Client: The target is Prefoldin subunit 2 from Babesia: MDSIEAKREAYKKLEKERVRLLGQMDDLSQESAEHTLVLNTLSTLPDDRRCYRIIGKVAVERTVAEVRPALAAYAEKVNELQKATEEKLNFINQEVAKLTRAFTTPTENA

The starting minibinder is: RSISLSKYNLPPEGSRREVMAPVIREIAKDIIEAFGISINEPVLILTDRHAFIYNKEEIEEILQ

A model of the two together, with the target as the first chain:
């Protein structure tokens, strides 16, 4: 495989990953908004209110007090994933720019 | 204090809320019946990604 064809394959892979990461950002943004609404609702409920948490293939009875920290921790993880996804998008954009410059560089053989 | 969910066709972890909602509604019905929960109290079901809250009117629809 020659150098030009290898660069075109690399470009295709980067663009496919970019599209996937943009979709992931949309999903995480929606999830973040939903988590905010849930956490606000839980703040208004008694600590001893029963709720049911799905863990694997089991629904387990819990209290609001027991689940509130877990939901808050998950919301923080969503924020971390958003940051990581943005960093990956920035890196991919930089790599695409490098490949684009390589294609547009004039040569004597043109 | 727990219910096996093996009989349910749970979507993969990370599924969107609208994909999860139908199966969570079925689970809510079984939880209410199994634990004898009053329909006058909201039912709260939590996954790692979503929270589902069912008020009285919604519970009445589920039990019909």
């Amino acid at each position: 495989m020659d150098s030009i064809e290898a660069k075109r394959e690399a470009y295709k892979k980067l663009e496919k990953e970019r599209v996937r990461l943009l979709g992931q950002m949309d999903d995480l943004s929606q999830e973040s908004a939903e988590h905010t609404l849930v956490l606000n609702t839980l703040s208004t409920l008694p600590d001893d209110r029963r709720c049911y948490r799905i863990i694997g293939k089991v629904a387990v009875e819990r209290t609001v007090a027991e689940v509130r920290p877990a939901l808050a921790a998950y919301a923080e993880k969503v924020n971390e994933l958003q940051k990581a996804t943005e960093e990956k998008l920035n890196f991919i954009n930089q790599e695409v720019a490098k490949l684009t410059r390589a294609f547009t560089t004039p040569t004597e053989n043109a | 204090r727990s219910i096996s969910l093996s009989k349910y066709n749970l979507p993969p972890e990370g599924s969107r809320r609208e994909v999860m909602a139908p199966v969570i509604r079925e689970i809510a019905k079984d939880i209410i019946e199994a634990f004898g929960i009053s329909i006058n109290e909201p039912v709260l079901i939590l996954t790692d990604r979503h929270a589902f809250i069912y008020n009285k009117e919604e519970i009445e629809e589920i039990l019909q």

Consultant: All the structures and effects on binding discussed here are computed predictions, not measurements.

Client: What happens when the binder's Asp48, in a loop, goes to Asn?

Consultant: Predicted affinity is higher, and this variant becomes the current lead. Asp48 forms a salt bridge with the target's Arg53. Asn keeps a hydrogen bond to that arginine, adds one involving the backbone to the target's His35, and rests against its Tyr74. A neutral amide can both donate and accept hydrogen bonds, which may suit this partly aromatic spot better than a charge.

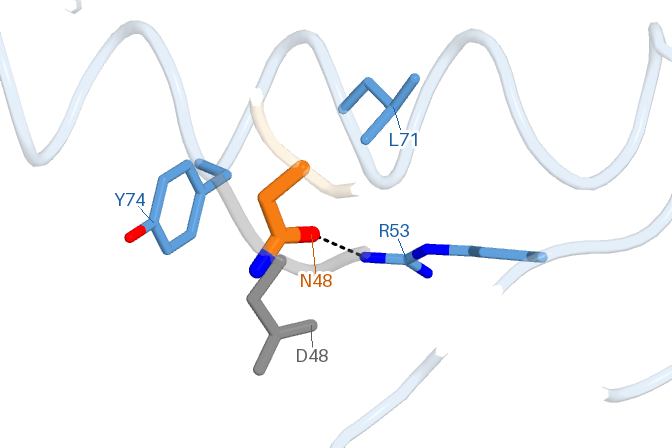
Asp48 to Asn near the target's Arg53, Leu71 and Tyr74, with the old side chain gray, the new one orange and target residues blue. Here and below, any dashes link polar atoms that lie close in one sampled model; only those that persist from model to model count as bonds in the text.

Client: With Asn48 in place, what about Ile24 to Val, Pro42 to Ile and Leu46 to Ile?

Consultant: The modelled interaction gets weaker. Positions 24 and 42 have little contact afterward, and Pro42's backbone hydrogen bond to the target's Arg49 is gone. In the binder's second strand, Ile46 keeps the backbone pairing with the target's Tyr52 and Ile54, but trades packing on its Leu42 and Cys51 for Arg53 and Leu71. Branching near the backbone may fit less well here, though the mutations can't be judged separately.

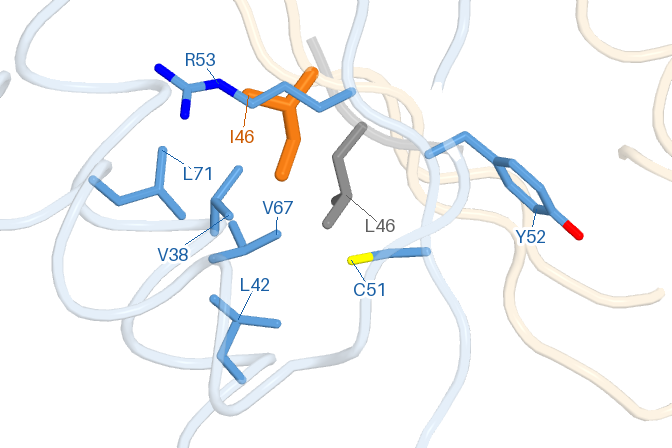
Leu46 to Ile among the target's Leu42, Cys51, Arg53, Val67 and Leu71.

Client: And Ile3 to Val, Ile31 to Val and Leu46 to Gln?

Consultant: Together they are predicted to destabilize the complex. Val3 preserves the first strand's backbone bond to the target's Ala59. In the first helix, the shorter Val31 still meets the target's Tyr52 but no longer reaches Ala59. Gln46 brings a polar group to a largely hydrophobic patch and loses the target's Leu42 and Cys51. Either loss could contribute.

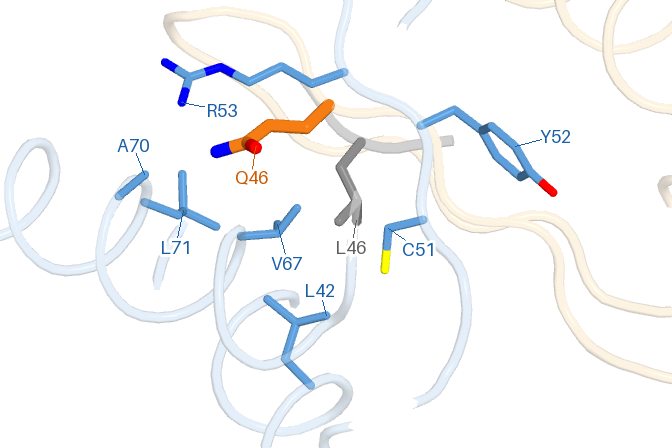
Leu46 to Gln, with the target's Leu42, Cys51, Arg53 and Val67.

Client: How about Ser4 to Glu, Phe35 to Leu and Leu44 to Phe?

Consultant: Predicted affinity is lower. Glu4 only grazes the target, and Leu35 meets the target's Tyr52 as Phe does. In the second strand, Phe44 reaches beyond the target's Cys51 to its Thr41, Leu42 and Leu45, but the binder's Leu46 loses Cys51. The ring may displace its neighbor, although no single mutation can be blamed.

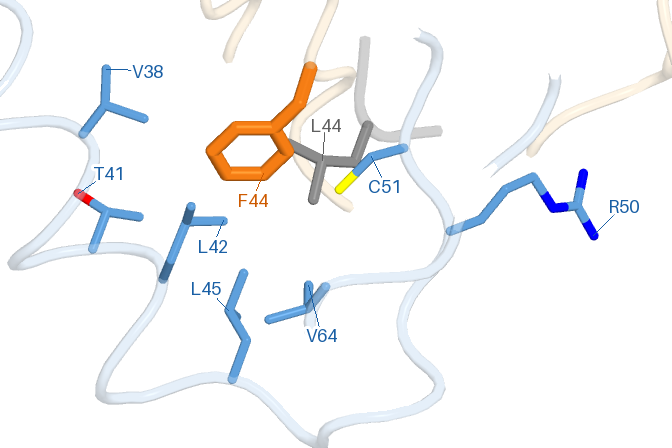
Leu44 to Phe beside the target's Thr41, Leu42, Leu45 and Cys51.

Client: What does Ile45 to Val do, in that same strand?

Consultant: Predicted affinity is essentially unchanged, so the current lead stays. Both side chains lie against the target's Ile54. Both are branched, hydrophobic and comfortable in strands, so isoleucine's extra carbon seems dispensable.

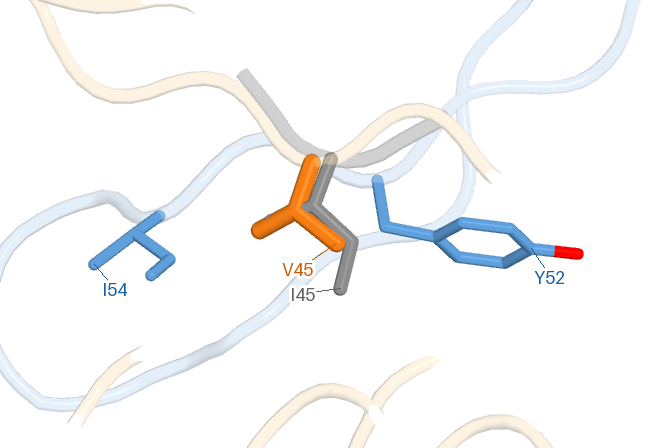
Ile45 to Val next to the target's Tyr52 and Ile54.

Client: What about Arg16 to His, Ile24 to Tyr and Arg49 to Lys?

Consultant: The modelled interaction weakens. Position 16 has no lasting contact either way, and Tyr24 gains packing on the target's Ile54. The binder's Arg49, in a loop, lies against the target's Glu31 and Glu34 and forms a salt bridge with the latter. Lys keeps only the Glu31 contact. Arginine's longer reach may matter, but this variant doesn't isolate it.

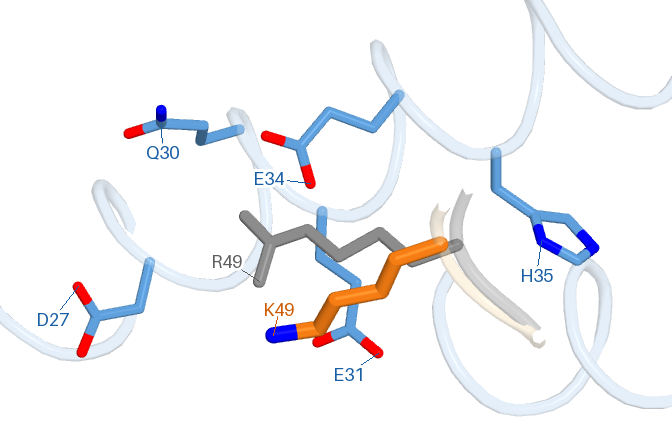
Arg49 to Lys facing the target's Glu31, Glu34 and His35.

Client: And Ser6 to Asp, in the loop after the first strand?

Consultant: The modelled interaction holds steady, and Ser stays. Either residue just brushes the target's Lys57. The opposite charges might be expected to pair, but no salt bridge appears.

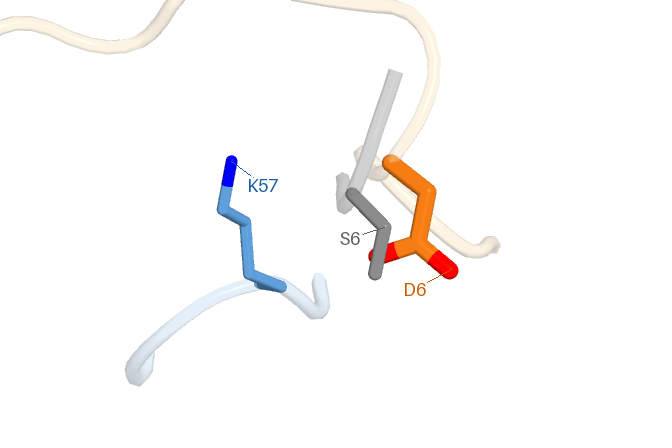
Ser6 to Asp near the target's Lys57.

Client: What if Ile31 goes to Phe?

Consultant: That is predicted to destabilize the complex. Phe touches the target's Tyr52 and Ala59 just as Ile does, but the binder's Phe35 loses Tyr52 and its Ser2 loses the target's Val60. The larger ring probably crowds a surface that several binder residues share.

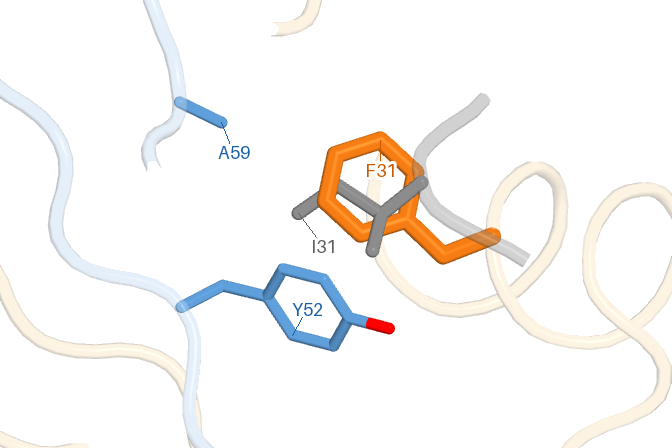
Ile31 to Phe against the target's Tyr52 and Ala59.

Client: How does the binder's Arg49 to Leu fare?

Consultant: Predicted affinity drops. Leu cannot form the salt bridge to the target's Glu34 and hardly reaches Glu31. The neighboring Asn48 also loses its hydrogen bonds to the target's His35 and Arg53. The binder's Arg17 picks up Glu34, apparently without making up the difference. As with Lys, the result suggests that arginine suits this acidic stretch of helix.

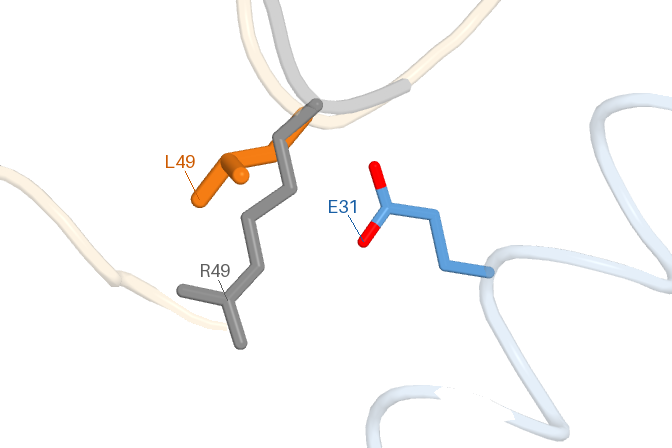
Arg49 to Leu near the target's Glu31, with the old binder laid onto the new pose.

Client: And Glu26 to Ala, in the first helix?

Consultant: Predicted affinity stays about level, and the mutation isn't kept. Neither residue makes a lasting contact with the target, so removing the charge probably takes nothing from the interface.

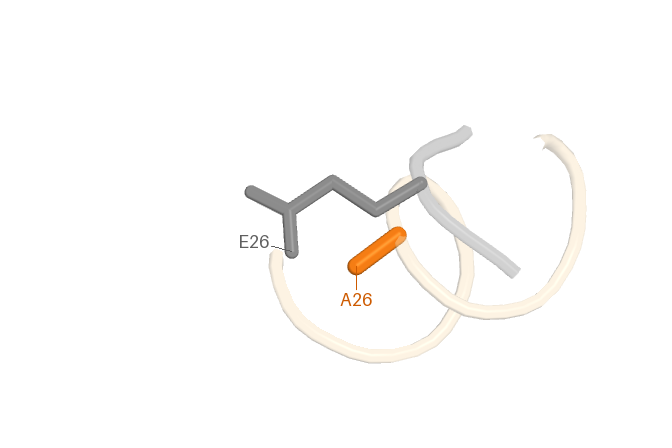
Glu26 to Ala, with no target residue close enough to be drawn.

Client: What about Arg1 to His, Leu46 to Lys and Asn48 back to Asp?

Consultant: The modelled interaction is about as strong as before, so the current lead stands. His1 keeps the contacts with the target's Glu61. Lys46 retains the backbone pairing, leaves the target's Leu42, Cys51 and Val67 for its Arg53 and Leu71, and hydrogen-bonds to its His35. Asp48 loses Asn's hydrogen bonds, while the binder's Arg16 and Arg17 gain salt bridges to the target's Asp27 and Glu34. Gains may offset losses, and leucine is evidently not the only option at 46.

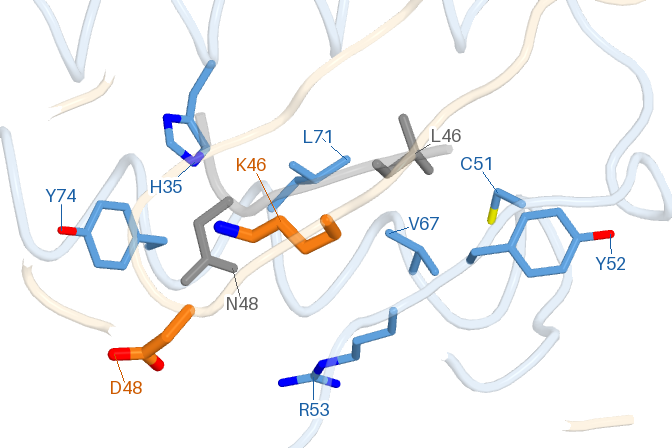
Leu46 to Lys and Asn48 to Asp, with the target's His35, Arg53, Leu71 and Tyr74.

Client: How about Arg16 to Pro, Ile37 to Val and Ile45 to Val?

Consultant: These are predicted to stabilize the complex, and all three enter the current lead. The contacts don't readily explain it. Pro16 stays clear of the target, Val37 has less contact with the target's Tyr52 than Ile, and Val45 still meets its Ile54. The binder's Arg49 does gain a salt bridge to the target's Glu31. Since Val45 alone is neutral, the loop mutations may be responsible, perhaps through proline's rigidity.

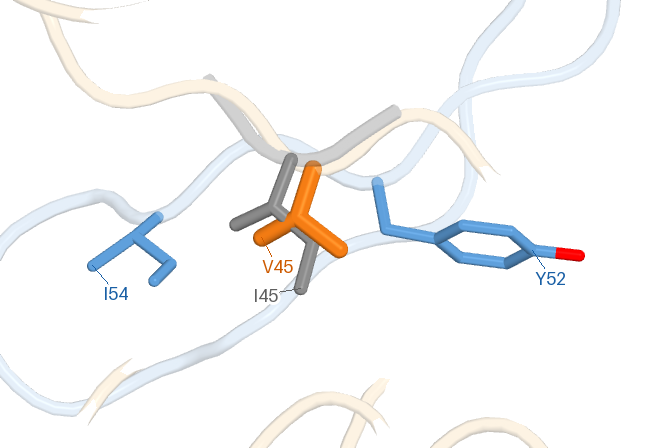
Ile45 to Val beside the target's Tyr52 and Ile54.

Client: From there, what does Ile53 to Asp do, in the third strand?

Consultant: The modelled interaction gets stronger, making this the current lead. Ile53 only skims the target's Thr41, whereas Asp forms a salt bridge with the target's Arg49. The binder's Pro42 now rests against that arginine instead of hydrogen-bonding to it, and the new bridge to the target's Glu31 disappears. Replacing an underused hydrophobic group with a complementary charge likely outweighs those losses.

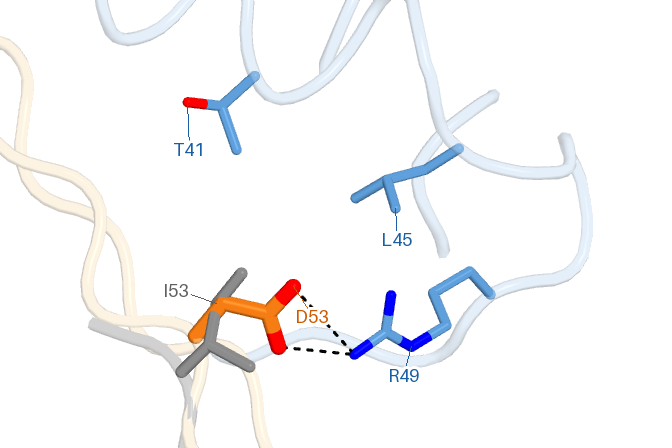
Ile53 to Asp near the target's Thr41, Leu45 and Arg49.

Client: What about Leu5 to Trp, Leu46 to Met and Thr47 to Ile?

Consultant: Predicted affinity is far lower. Leu5, just past the first strand, nestles against the target's Ile54, Lys57, Val58 and Ala59, and the bulkier Trp loses Ile54. Met46 keeps leucine's contacts and adds the target's Arg53, while Ile47 meets Ile54 as Thr does. Extra bulk around Ile54 may strain the fit, but these modest contact changes don't account for so large a drop or single out a cause.

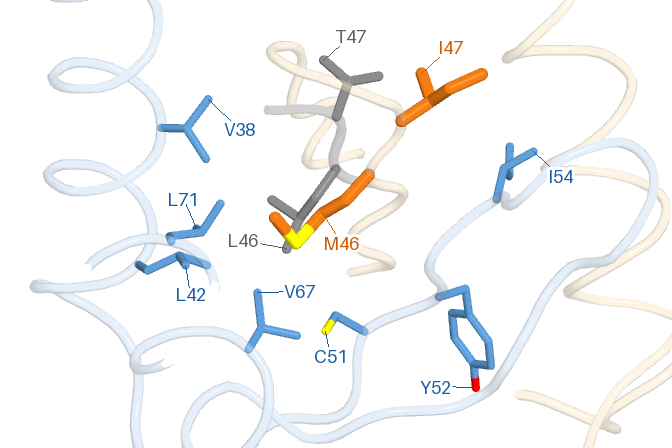
Leu46 to Met and Thr47 to Ile, with the target's Leu42, Cys51, Ile54 and Val67.

Client: And Ile3 to Met?

Consultant: It is predicted to leave the complex about as stable, so Ile stays. Both residues hydrogen-bond to the target's Ala59 backbone to backbone, which depends little on the side chain.

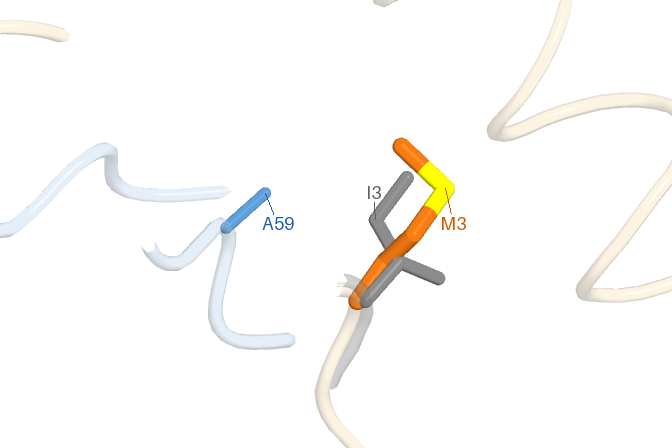
Ile3 to Met beside the target's Ala59.

Client: What if Arg1 goes to Gly?

Consultant: The modelled interaction barely changes, and Arg is retained. Gly gives up the packing and salt bridge with the target's Glu61 but keeps the backbone hydrogen bond. A charge pair at an exposed chain end may be worth little.

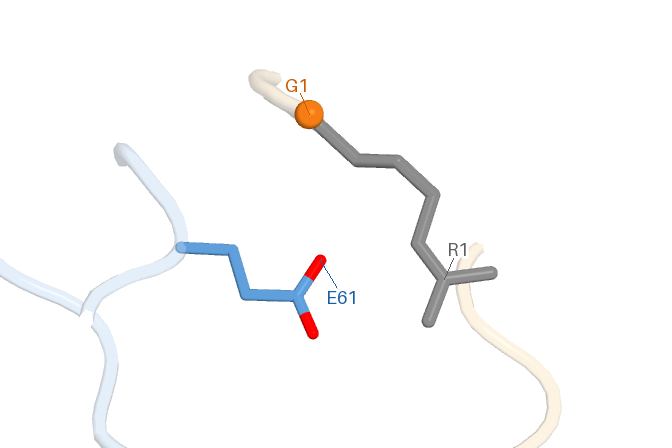
Arg1 to Gly next to the target's Glu61.

Client: And Leu10 to Lys, in a loop?

Consultant: Predicted affinity is much the same, so the current lead remains. Both residues sit at the fringe of the target's Ile54 and Gly56, where a lysine's charge can probably stay in water.

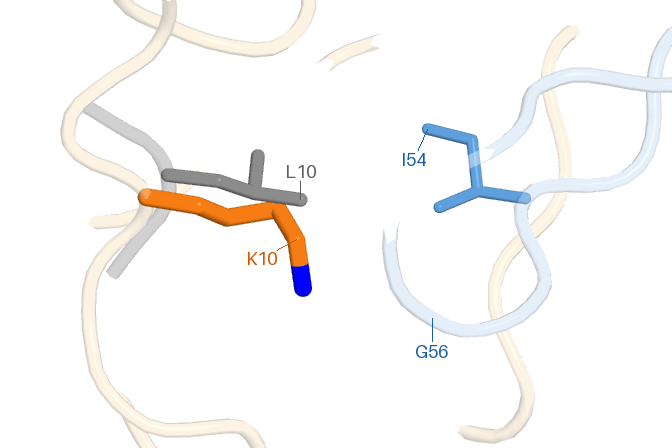
Leu10 to Lys near the target's Ile54 and Gly56.

Client: Which design comes out best overall?

Consultant: The one carrying Arg16 to Pro, Ile37 to Val, Ile45 to Val, Asp48 to Asn and Ile53 to Asp. Its predicted affinity is far higher than the starting design's, and its interface is modelled with confidence: RSISLSKYNLPPEGSPREVMAPVIREIAKDIIEAFGVSINEPVLVLTNRHAFDYNKEEIEEILQ

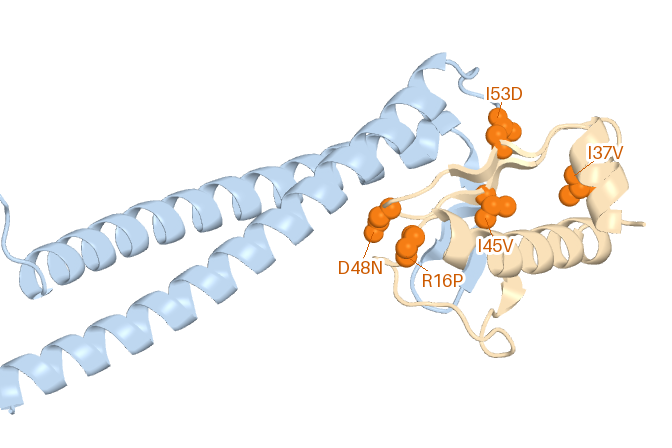
The final complex, with the target pale blue, the binder pale orange and the side chains that differ from the start as orange spheres.

Client: So what does this target want from a binder?

Consultant: The predictions favor backbone pairing with the target's strands: binder positions 1, 3 and 5 with its Glu61, Ala59 and Lys57, and positions 44 and 46 with its Tyr52 and Ile54. Around that pairing they favor moderately sized hydrophobic side chains, namely Leu5, Ile31, Leu44, Ile or Val at 45, and Leu46, with Phe35 against the target's Tyr52.

At the edges they favor matched polar groups: the binder's Asn48 by the target's His35, Arg53 and Tyr74, its Arg49 by the target's Glu31 and Glu34, and its Asp53 by the target's Arg49. Positions 1, 3, 6, 10 and 26 tolerate the single substitutions tried.

They argue against Phe at binder position 31 and Leu at 49. Trp5, Phe44, Lys49 and Ile, Gln or Met at 46 also warrant caution, though each appears only alongside other mutations.